Designing an antibody Fv against alpha-tectorin

The target is a domain of chicken alpha-tectorin, a protein of the inner ear's tectorial membrane. Its site is a set of strands and loops where aromatic side chains lie among charged ones.

Target sequence: ASCIVSGYGHYLTFDGFSFDFQSSCALVLCTTIHGACERSDTFPTFTVTVTAKNEDRDTSLACVVKQVEVEVFNYYIVIHRAYKYTVMINNERLYLPLKLGQGKVNIFAFGFHIVVETDFGLKVVYDWKTFLSVTIPRSFQNLTYGLCGRYNGNPDDDLVAAGGTPRFGVTDFVQSWAKRDTFCR

Starting Fv: VH: QVQLVQSGAEVKKPGSSVKVSCKASGGTFSSYFMSWVRQAPGQGLEWIGGIIPSFGYANYNAKFQGRVTITVDKSTTTAYMELSSLRSEDTAVYFCARESGKSYSYGMDVWGQGTTVTVSS VL: DIQMTQSPSSLSASVGDRVTITCKASQSIDSYVAWYQQKPGKAPKFLIYAASSLQSGVPDRFSGSGSGTDFTLTISSLQPEDFATYFCQQSYDSPYTFGQGTKLEIK

Predicted starting complex, target first:
Amino acid sequence: ASCIVSGYGHYLTFDGFSFDFQSSCALVLCTTIHGACERSDTFPTFTVTVTAKNEDRDTSLACVVKQVEVEVFNYYIVIHRAYKYTVMINNERLYLPLKLGQGKVNIFAFGFHIVVETDFGLKVVYDWKTFLSVTIPRSFQNLTYGLCGRYNGNPDDDLVAAGGTPRFGVTDFVQSWAKRDTFCR
Amino acid sequence: QVQLVQSGAEVKKPGSSVKVSCKASGGTFSSYFMSWVRQAPGQGLEWIGGIIPSFGYANYNAKFQGRVTITVDKSTTTAYMELSSLRSEDTAVYFCARESGKSYSYGMDVWGQGTTVTVSS
Amino acid sequence: DIQMTQSPSSLSASVGDRVTITCKASQSIDSYVAWYQQKPGKAPKFLIYAASSLQSGVPDRFSGSGSGTDFTLTISSLQPEDFATYFCQQSYDSPYTFGQGTKLEIK
């Protein structure tokens, strides 16, 4: 299943629920890490975070994806639109292509996009502008939280806040998934 | 082993539409970046747009946005390009081409045979 | 859009000659350049990617170089089958853009 962020702050969850929200906060799109619950070592853990820039309302540049973060295995990967075709990995800037952990994570260019792939099927695709896609295999059904929803086939329960409270309005839902940021308003 | 086979030549009147197909065989269609590129007689190459089949996300050259629609059918591994409001200057050979992320080649390494579209009154 | 400017637009050469074709980008594109060969009535054939990497199955008389804005395709010893039109293409940003082409003709 795929979760999509596109221009004008458009979001499409794994379960097909769509919503609009414009924010400059770093927002958790998809994470397997939620709460203090026991976490099996048999499933990889990951977090994908997006930061948008929504100061420009021009139709060609109304909302850009400024930064994408992928935390997986022991890697903290930062992709920033100002540093095209490079990534920060654990605070070191590296040029594409990259093969990490003997193929556990592959990072490469693909048709003016950057692609992050893992050996367990996480795939992140970013066009350096307005389009971001997160794809996960079916084995992660009911294991994910964040703006991309629960991945359980039910779009009606996709709006679960970080605290676990259902039935938020879109604003409360999105803000609950914001990482701490002094400018997150 | 990857092959792209396009639909046959078309003759169209101005103002009409054309839809060209590109069937892929071999490889993993869902992982391609499928592009459409045209070449007017005696001219160079012009990128029209492209699509990643697994998401249905299309990206267009702004020169064609509003007149072109690029789609895929994953069940038949076929990409489509539809160009509307045809003009005589749209007379060209239309190619589909794929880029494979698995190869790290950063280019269109497999091309269809081309589809000649002639727009004449 | 990133403009790709090729030179020369046409070139006459003999079998065995060394041929150089250049391509200049309107902005830095790192090494995100591909080169294609096209014969009349045929689809382009992929030769070079990432400015200097040779595609599988392409003879080693073909080579590419450059980064930033200036790129070169070289054919070290021209063969009869190399007479064709050559295009550079940037893959740095959308839309993909091609150079105008260089027609290589037999002298």

Numbering runs sequentially along each chain, without an antibody scheme. Every structure here, like every gain, loss or tie, is computed rather than measured.

At the start, heavy-chain F33, W47 and N59 and light-chain S94 and Y96 surround target F112. CDR-H2 covers target H113, V125 and F131, CDR-H3 reaches target P97, F108 and A109, and the light chain meets target K84 and Y85. Each design modifies the template, meaning the best design so far.

What does heavy-chain Y32->W/F55->S/E99->M do? It is predicted to weaken binding greatly, and the Fv cannot be placed reliably. In the template, Y32 grazes target F110, F55 covers target V125, S133 and T135, and E99 hydrogen-bonds to the backbone of target G111. Losing the aromatic cover or the glutamate could be responsible.

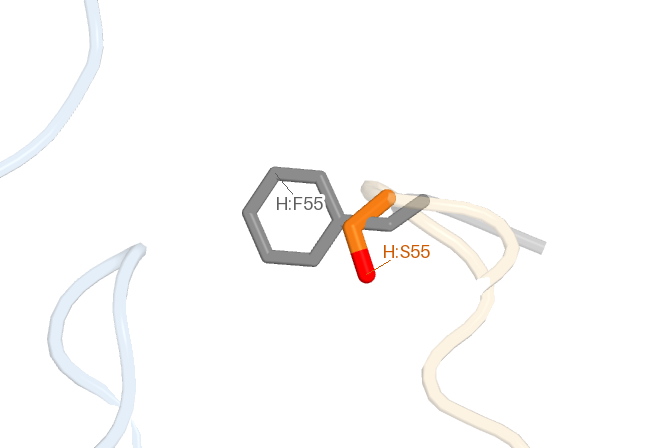
Heavy-chain F55->S is overlaid on the new pose, old side chain gray and new orange, with no target residue (blue in other close-ups) near enough to draw. In every panel, a dashed line is a polar contact in that particular model; the text counts only contacts that most of the models share.

How does heavy-chain F55->W/K102->R/Y106->W fare? It ties in silico, so the template stays. W55 keeps target V125, reaches K123 and hydrogen-bonds to T135, suggesting that another large ring fits here. W106 meets target A109 as tyrosine does, R102 finds no lasting partner, and heavy-chain E99 loses its hydrogen bond.

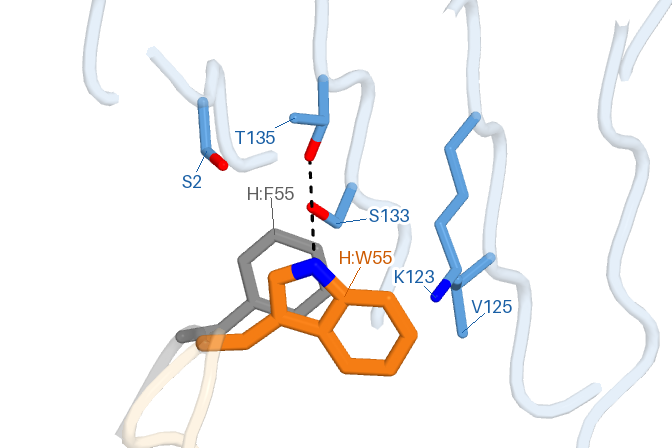
Heavy-chain F55->W is shown with target K123, V125, S133 and T135.

What about heavy-chain G27->Y/S54->E/K102->R? This is a slightly better predicted binder and becomes the template. Where S54 has no steady contact, E54 forms a salt bridge with target K123, though near the like charge of target E117. K102 only brushes E117, whereas R102 pairs with it and lies against target F108. Position 27 stays off the target, so the new charge pairs are the likelier source of the gain.

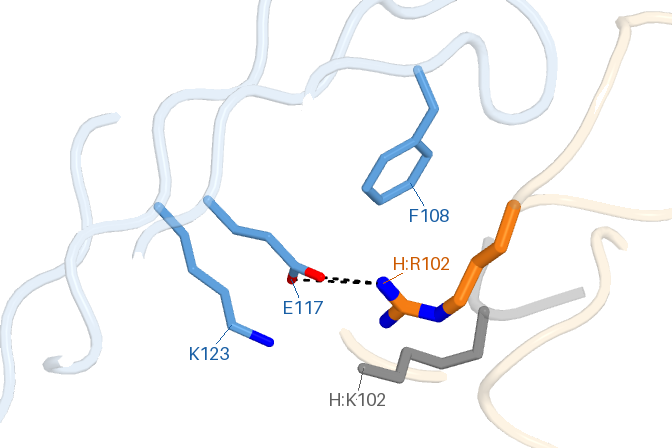
Heavy-chain K102->R appears with target F108, E117 and K123.

What follows from heavy-chain Y27->G/Y106->W with light-chain D30->Y? The design underperforms in silico and is dropped. None of the old residues holds the target steadily. In a shifted pose, W106 meets target P97 and A109 and Y30 meets target Y95, but heavy-chain F55 leaves target K123 and heavy-chain Y57 leaves target V125. The added contacts may not repay that rearrangement.

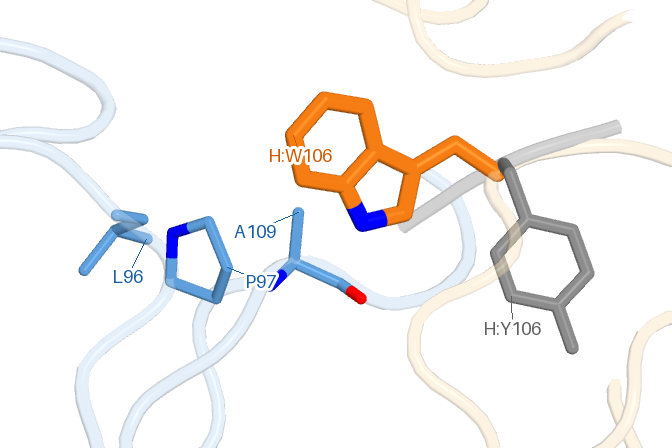
Heavy-chain Y106->W is overlaid on the new pose beside target L96, P97 and A109.

How does heavy-chain I52->R/N59->F/R102->W compare? Predicted binding is about level, and the template stands. The pose moves: R52 keeps target F110 and H113 and adds V125, while F59 extends from target F112 to H113, D127 and F131. However, R52 sits near the positive target K123, and W102 gives up the salt bridge to target E117. Wider packing and poorer charge matching plausibly cancel.

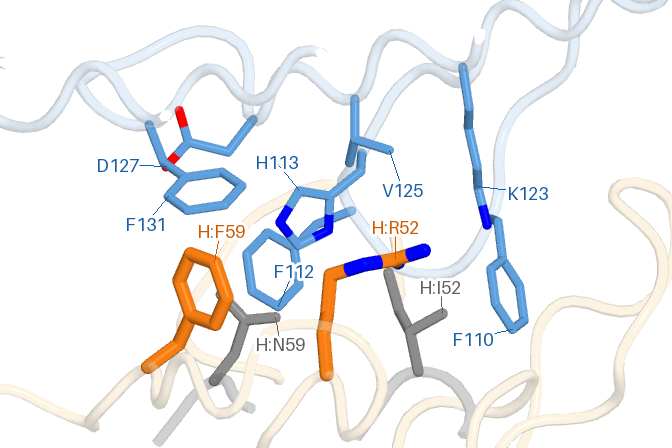
Heavy-chain I52->R/N59->F is shown with target F110, F112, H113, K123, V125, D127 and F131.

What happens with heavy-chain Y106->W and light-chain V33->L/A50->Y? The result is expected to be a weaker binder and is set aside. None of these positions has a stable target contact before or after, so the contacts do not explain the loss.

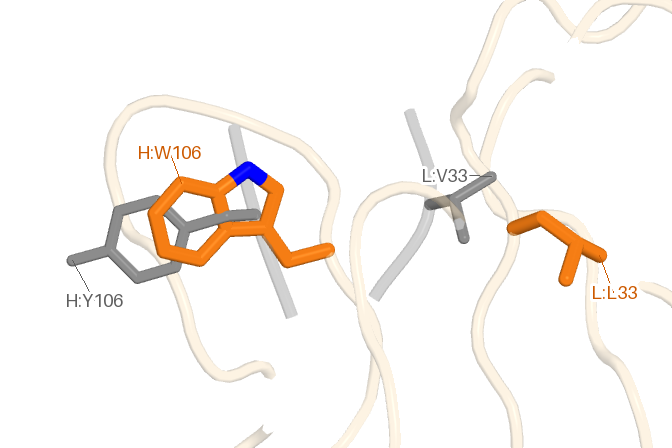
Heavy-chain Y106->W and light-chain V33->L appear with no target residue near enough to draw.

Where does heavy-chain Y57->W/S105->P/Y106->W with light-chain S94->N lead? It slightly outperforms the template in silico, and all four changes carry forward. W57 retains target V125 and F131, trading a hydrogen bond with target S133 for contact with H113. Unlike serine, P105 rests against target Y85, and it may also stiffen CDR-H3. W106 has no steady partner, and N94 stays on target F112. No single change can be credited.

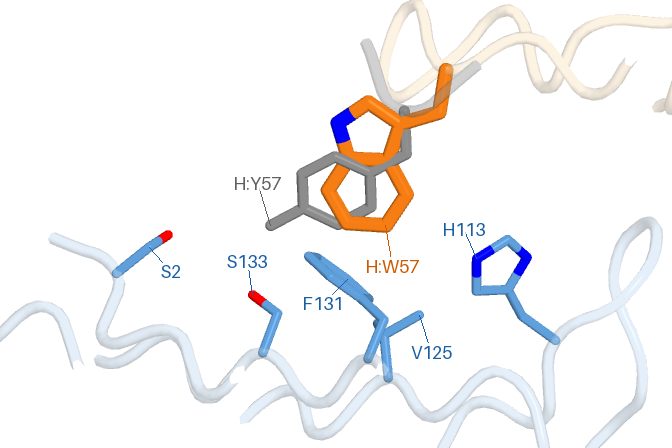
Heavy-chain Y57->W is drawn with target H113, V125, F131 and S133.

What is the effect of heavy-chain W57->Y/E99->Y/W106->Y? It gives a far poorer predicted binder, with no dependable placement, and is discarded. Positions 57 and 106 merely regain tyrosines that earlier templates carry, so suspicion falls on Y99. The template's E99 only grazes target G111, and a bulky ring may not fit at this base of CDR-H3.

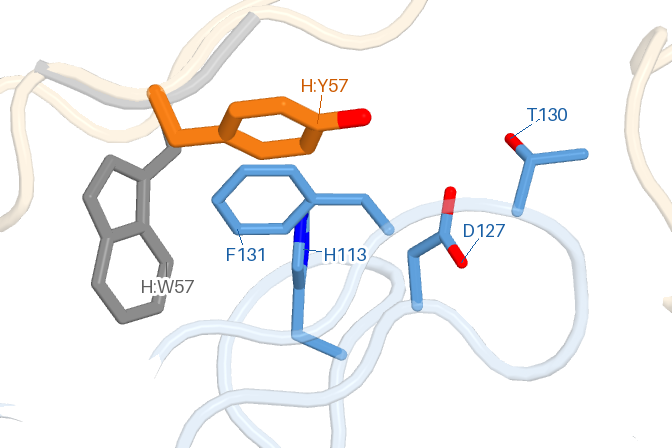
Heavy-chain W57->Y is overlaid on the new pose near target H113, D127, T130 and F131.

What comes of heavy-chain S30->F/E54->Q with light-chain Y32->T? Predicted binding hardly moves, and the template is kept. F30, like serine, only skims target F110, and T32 maintains the contact with target Y85. Q54 stays against F110 but loses both the salt bridge to target K123 and the repulsion from target E117, which may offset each other.

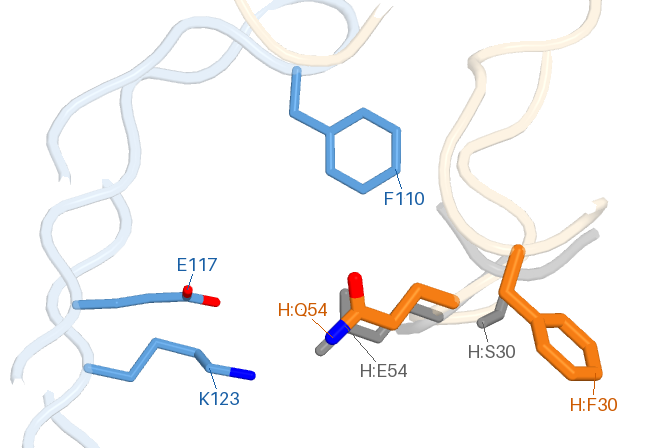
Heavy-chain S30->F/E54->Q is shown with target F110, E117 and K123.

How does heavy-chain F55->D/S103->L turn out? It is expected to be a much weaker binder, yields no trustworthy pose and is dropped. The template's F55 lies on target K123 and V125, while S103 lightly touches target L96 and P97. Aspartate might pair with the lysine, but it would cover valine poorly. That reading agrees with the F55->S design, although crowding by L103 could contribute.

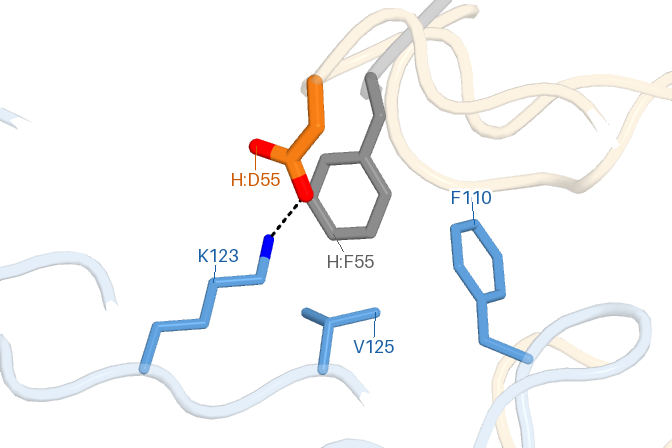
Heavy-chain F55->D appears with target F110, K123 and V125.

What does heavy-chain W57->Y/S100->P/W106->Y bring? It is predicted to strengthen binding and becomes the template. Y57 covers target H113, V125 and F131 just as tryptophan does, and positions 100 and 106 remain without steady contacts. Nearby, heavy-chain R102 gains contact with target F110 and a backbone-to-backbone hydrogen bond with target A109, so proline may be shaping the loop. The same two reversions accompany E99->Y above, which further implicates that change.

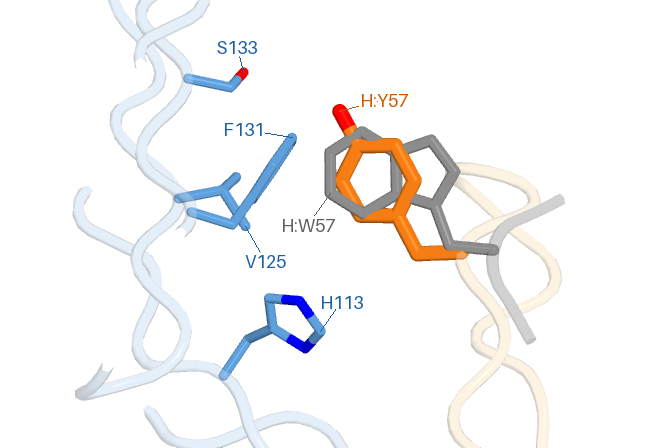
Heavy-chain W57->Y is drawn with target H113, V125, F131 and S133.

What does heavy-chain S103->V do alone? It is neutral in silico and is not adopted. Both residues bond to target A109 backbone to backbone, an interaction that does not use the side chain. Elsewhere, heavy-chain P53 loses contact with target F110.

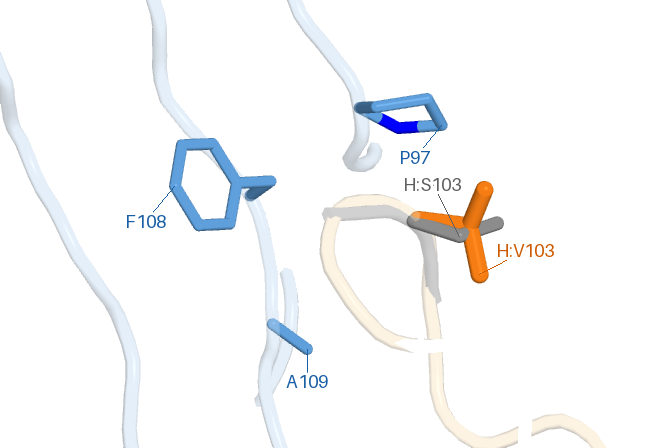
Heavy-chain S103->V is shown with target P97, F108 and A109.

And heavy-chain F55->L/A58->T/S103->V with light-chain V33->L/S91->L? This design is a better predicted binder and takes over as the template. L55 keeps target K123 but releases V115 and V125, while V103 adds contact with target P97. T58 newly brushes target H113, and neighboring heavy-chain N59 gains hydrogen bonds to that histidine and the backbone of target F112. Light-chain L91 skims target F112 as well as Y85, and light-chain L33 stays off the target. Since S103->V alone is neutral, the gain probably needs some of the other changes.

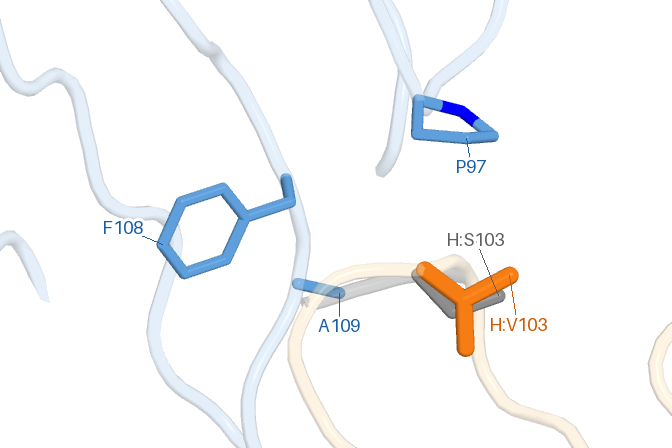
Heavy-chain S103->V appears beside target P97, F108 and A109.

How does light-chain Y92->N/Y96->W perform? It is expected to bind about equally well, leaving the template in place. Y92 lies against target K84 and Y85, with a backbone hydrogen bond to Y85, whereas N92 makes only glancing contact. W96 keeps target F112 and adds G111, and light-chain D30 gains a hydrogen bond to target Y95, which may compensate.

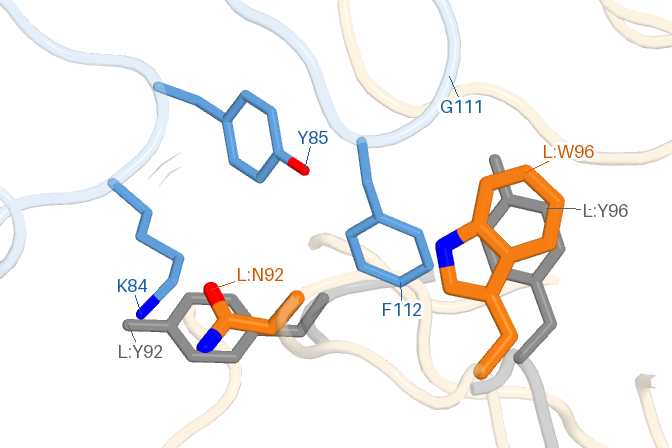
Light-chain Y92->N/Y96->W is shown with target K84, Y85, G111 and F112.

What results from heavy-chain V103->T/Y106->L? The design matches the template in silico and is not carried forward. T103 loses valine's contact with target P97 but preserves the backbone bond to target A109. Neither residue at 106 engages the target steadily, so a ring there seems dispensable.

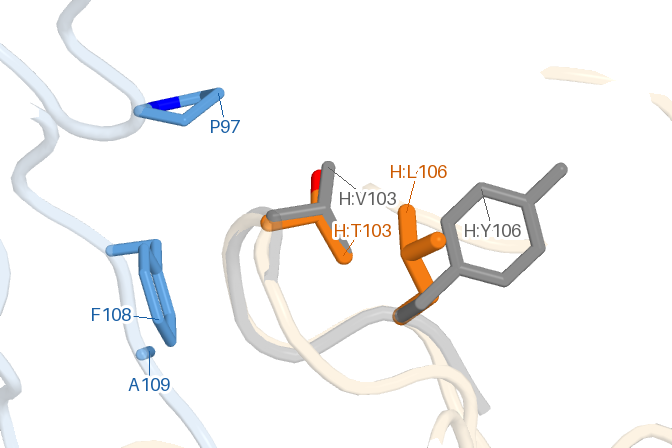
Heavy-chain V103->T/Y106->L is drawn with target P97, F108 and A109.

What about heavy-chain R102->F/V103->Y with light-chain Y96->Q? It underperforms severely in silico, with no reliable pose, and the template stays. Phenylalanine cannot reproduce R102's salt bridge to target E117, Y103 may crowd the space valine occupies by target P97 and A109, and Q96 removes an aromatic partner of target F112. Any of these could contribute.

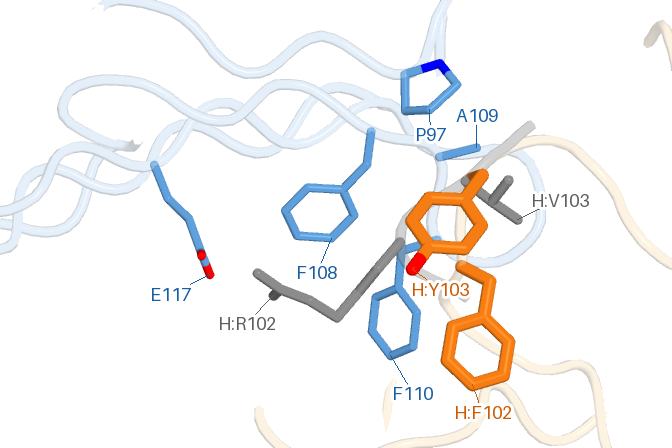
Heavy-chain R102->F/V103->Y appears with target P97, F108, A109, F110 and E117.

The best design overall carries heavy-chain G27->Y/S54->E/F55->L/A58->T/S100->P/K102->R/S103->V/S105->P and light-chain V33->L/S91->L/S94->N. It is a far better predicted binder than the start, with a confidently modelled interface.

Final Fv: VH: QVQLVQSGAEVKKPGSSVKVSCKASGYTFSSYFMSWVRQAPGQGLEWIGGIIPELGYTNYNAKFQGRVTITVDKSTTTAYMELSSLRSEDTAVYFCAREPGRVYPYGMDVWGQGTTVTVSS VL: DIQMTQSPSSLSASVGDRVTITCKASQSIDSYLAWYQQKPGKAPKFLIYAASSLQSGVPDRFSGSGSGTDFTLTISSLQPEDFATYFCQQLYDNPYTFGQGTKLEIK

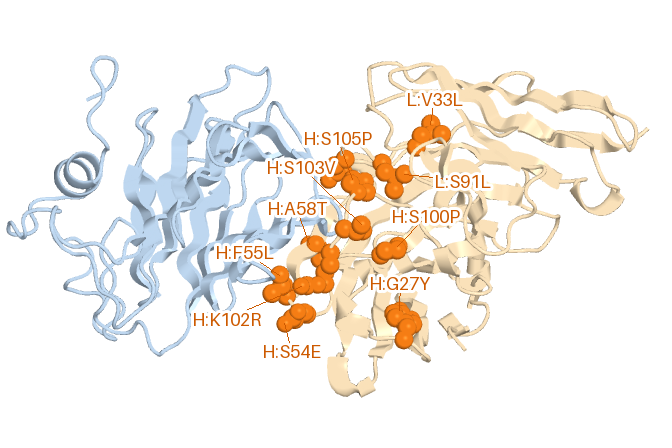
The whole final complex shows the target in pale blue and the binder in pale orange, with side chains that differ from the start as orange spheres.

The predictions favor a binder that encloses target F110 and F112 with aromatic and nonpolar side chains, here heavy-chain F33, W47, I52 and P53 and light-chain Y96, while heavy-chain N59 supplies hydrogen bonds. Over target K123, V125 and F131, they favor a sizable hydrophobic residue at heavy-chain 55 and an aromatic one at 57. Target K84 and Y85 are held by light-chain Y32, Y92 and D93 and heavy-chain P105, though those two tyrosines appear replaceable.

In CDR-H3, the favored arrangement has prolines at heavy-chain 100 and 105, arginine at 102 facing target E117, and a compact residue at 103, with the last two bonding to the backbone of target A109. The predictions argue against serine or aspartate at heavy-chain 55, large residues at 103, and methionine or tyrosine in place of E99, and they show no consistent reward for extra bulk at 106. Because most changes are tested in groups, these preferences remain inferences.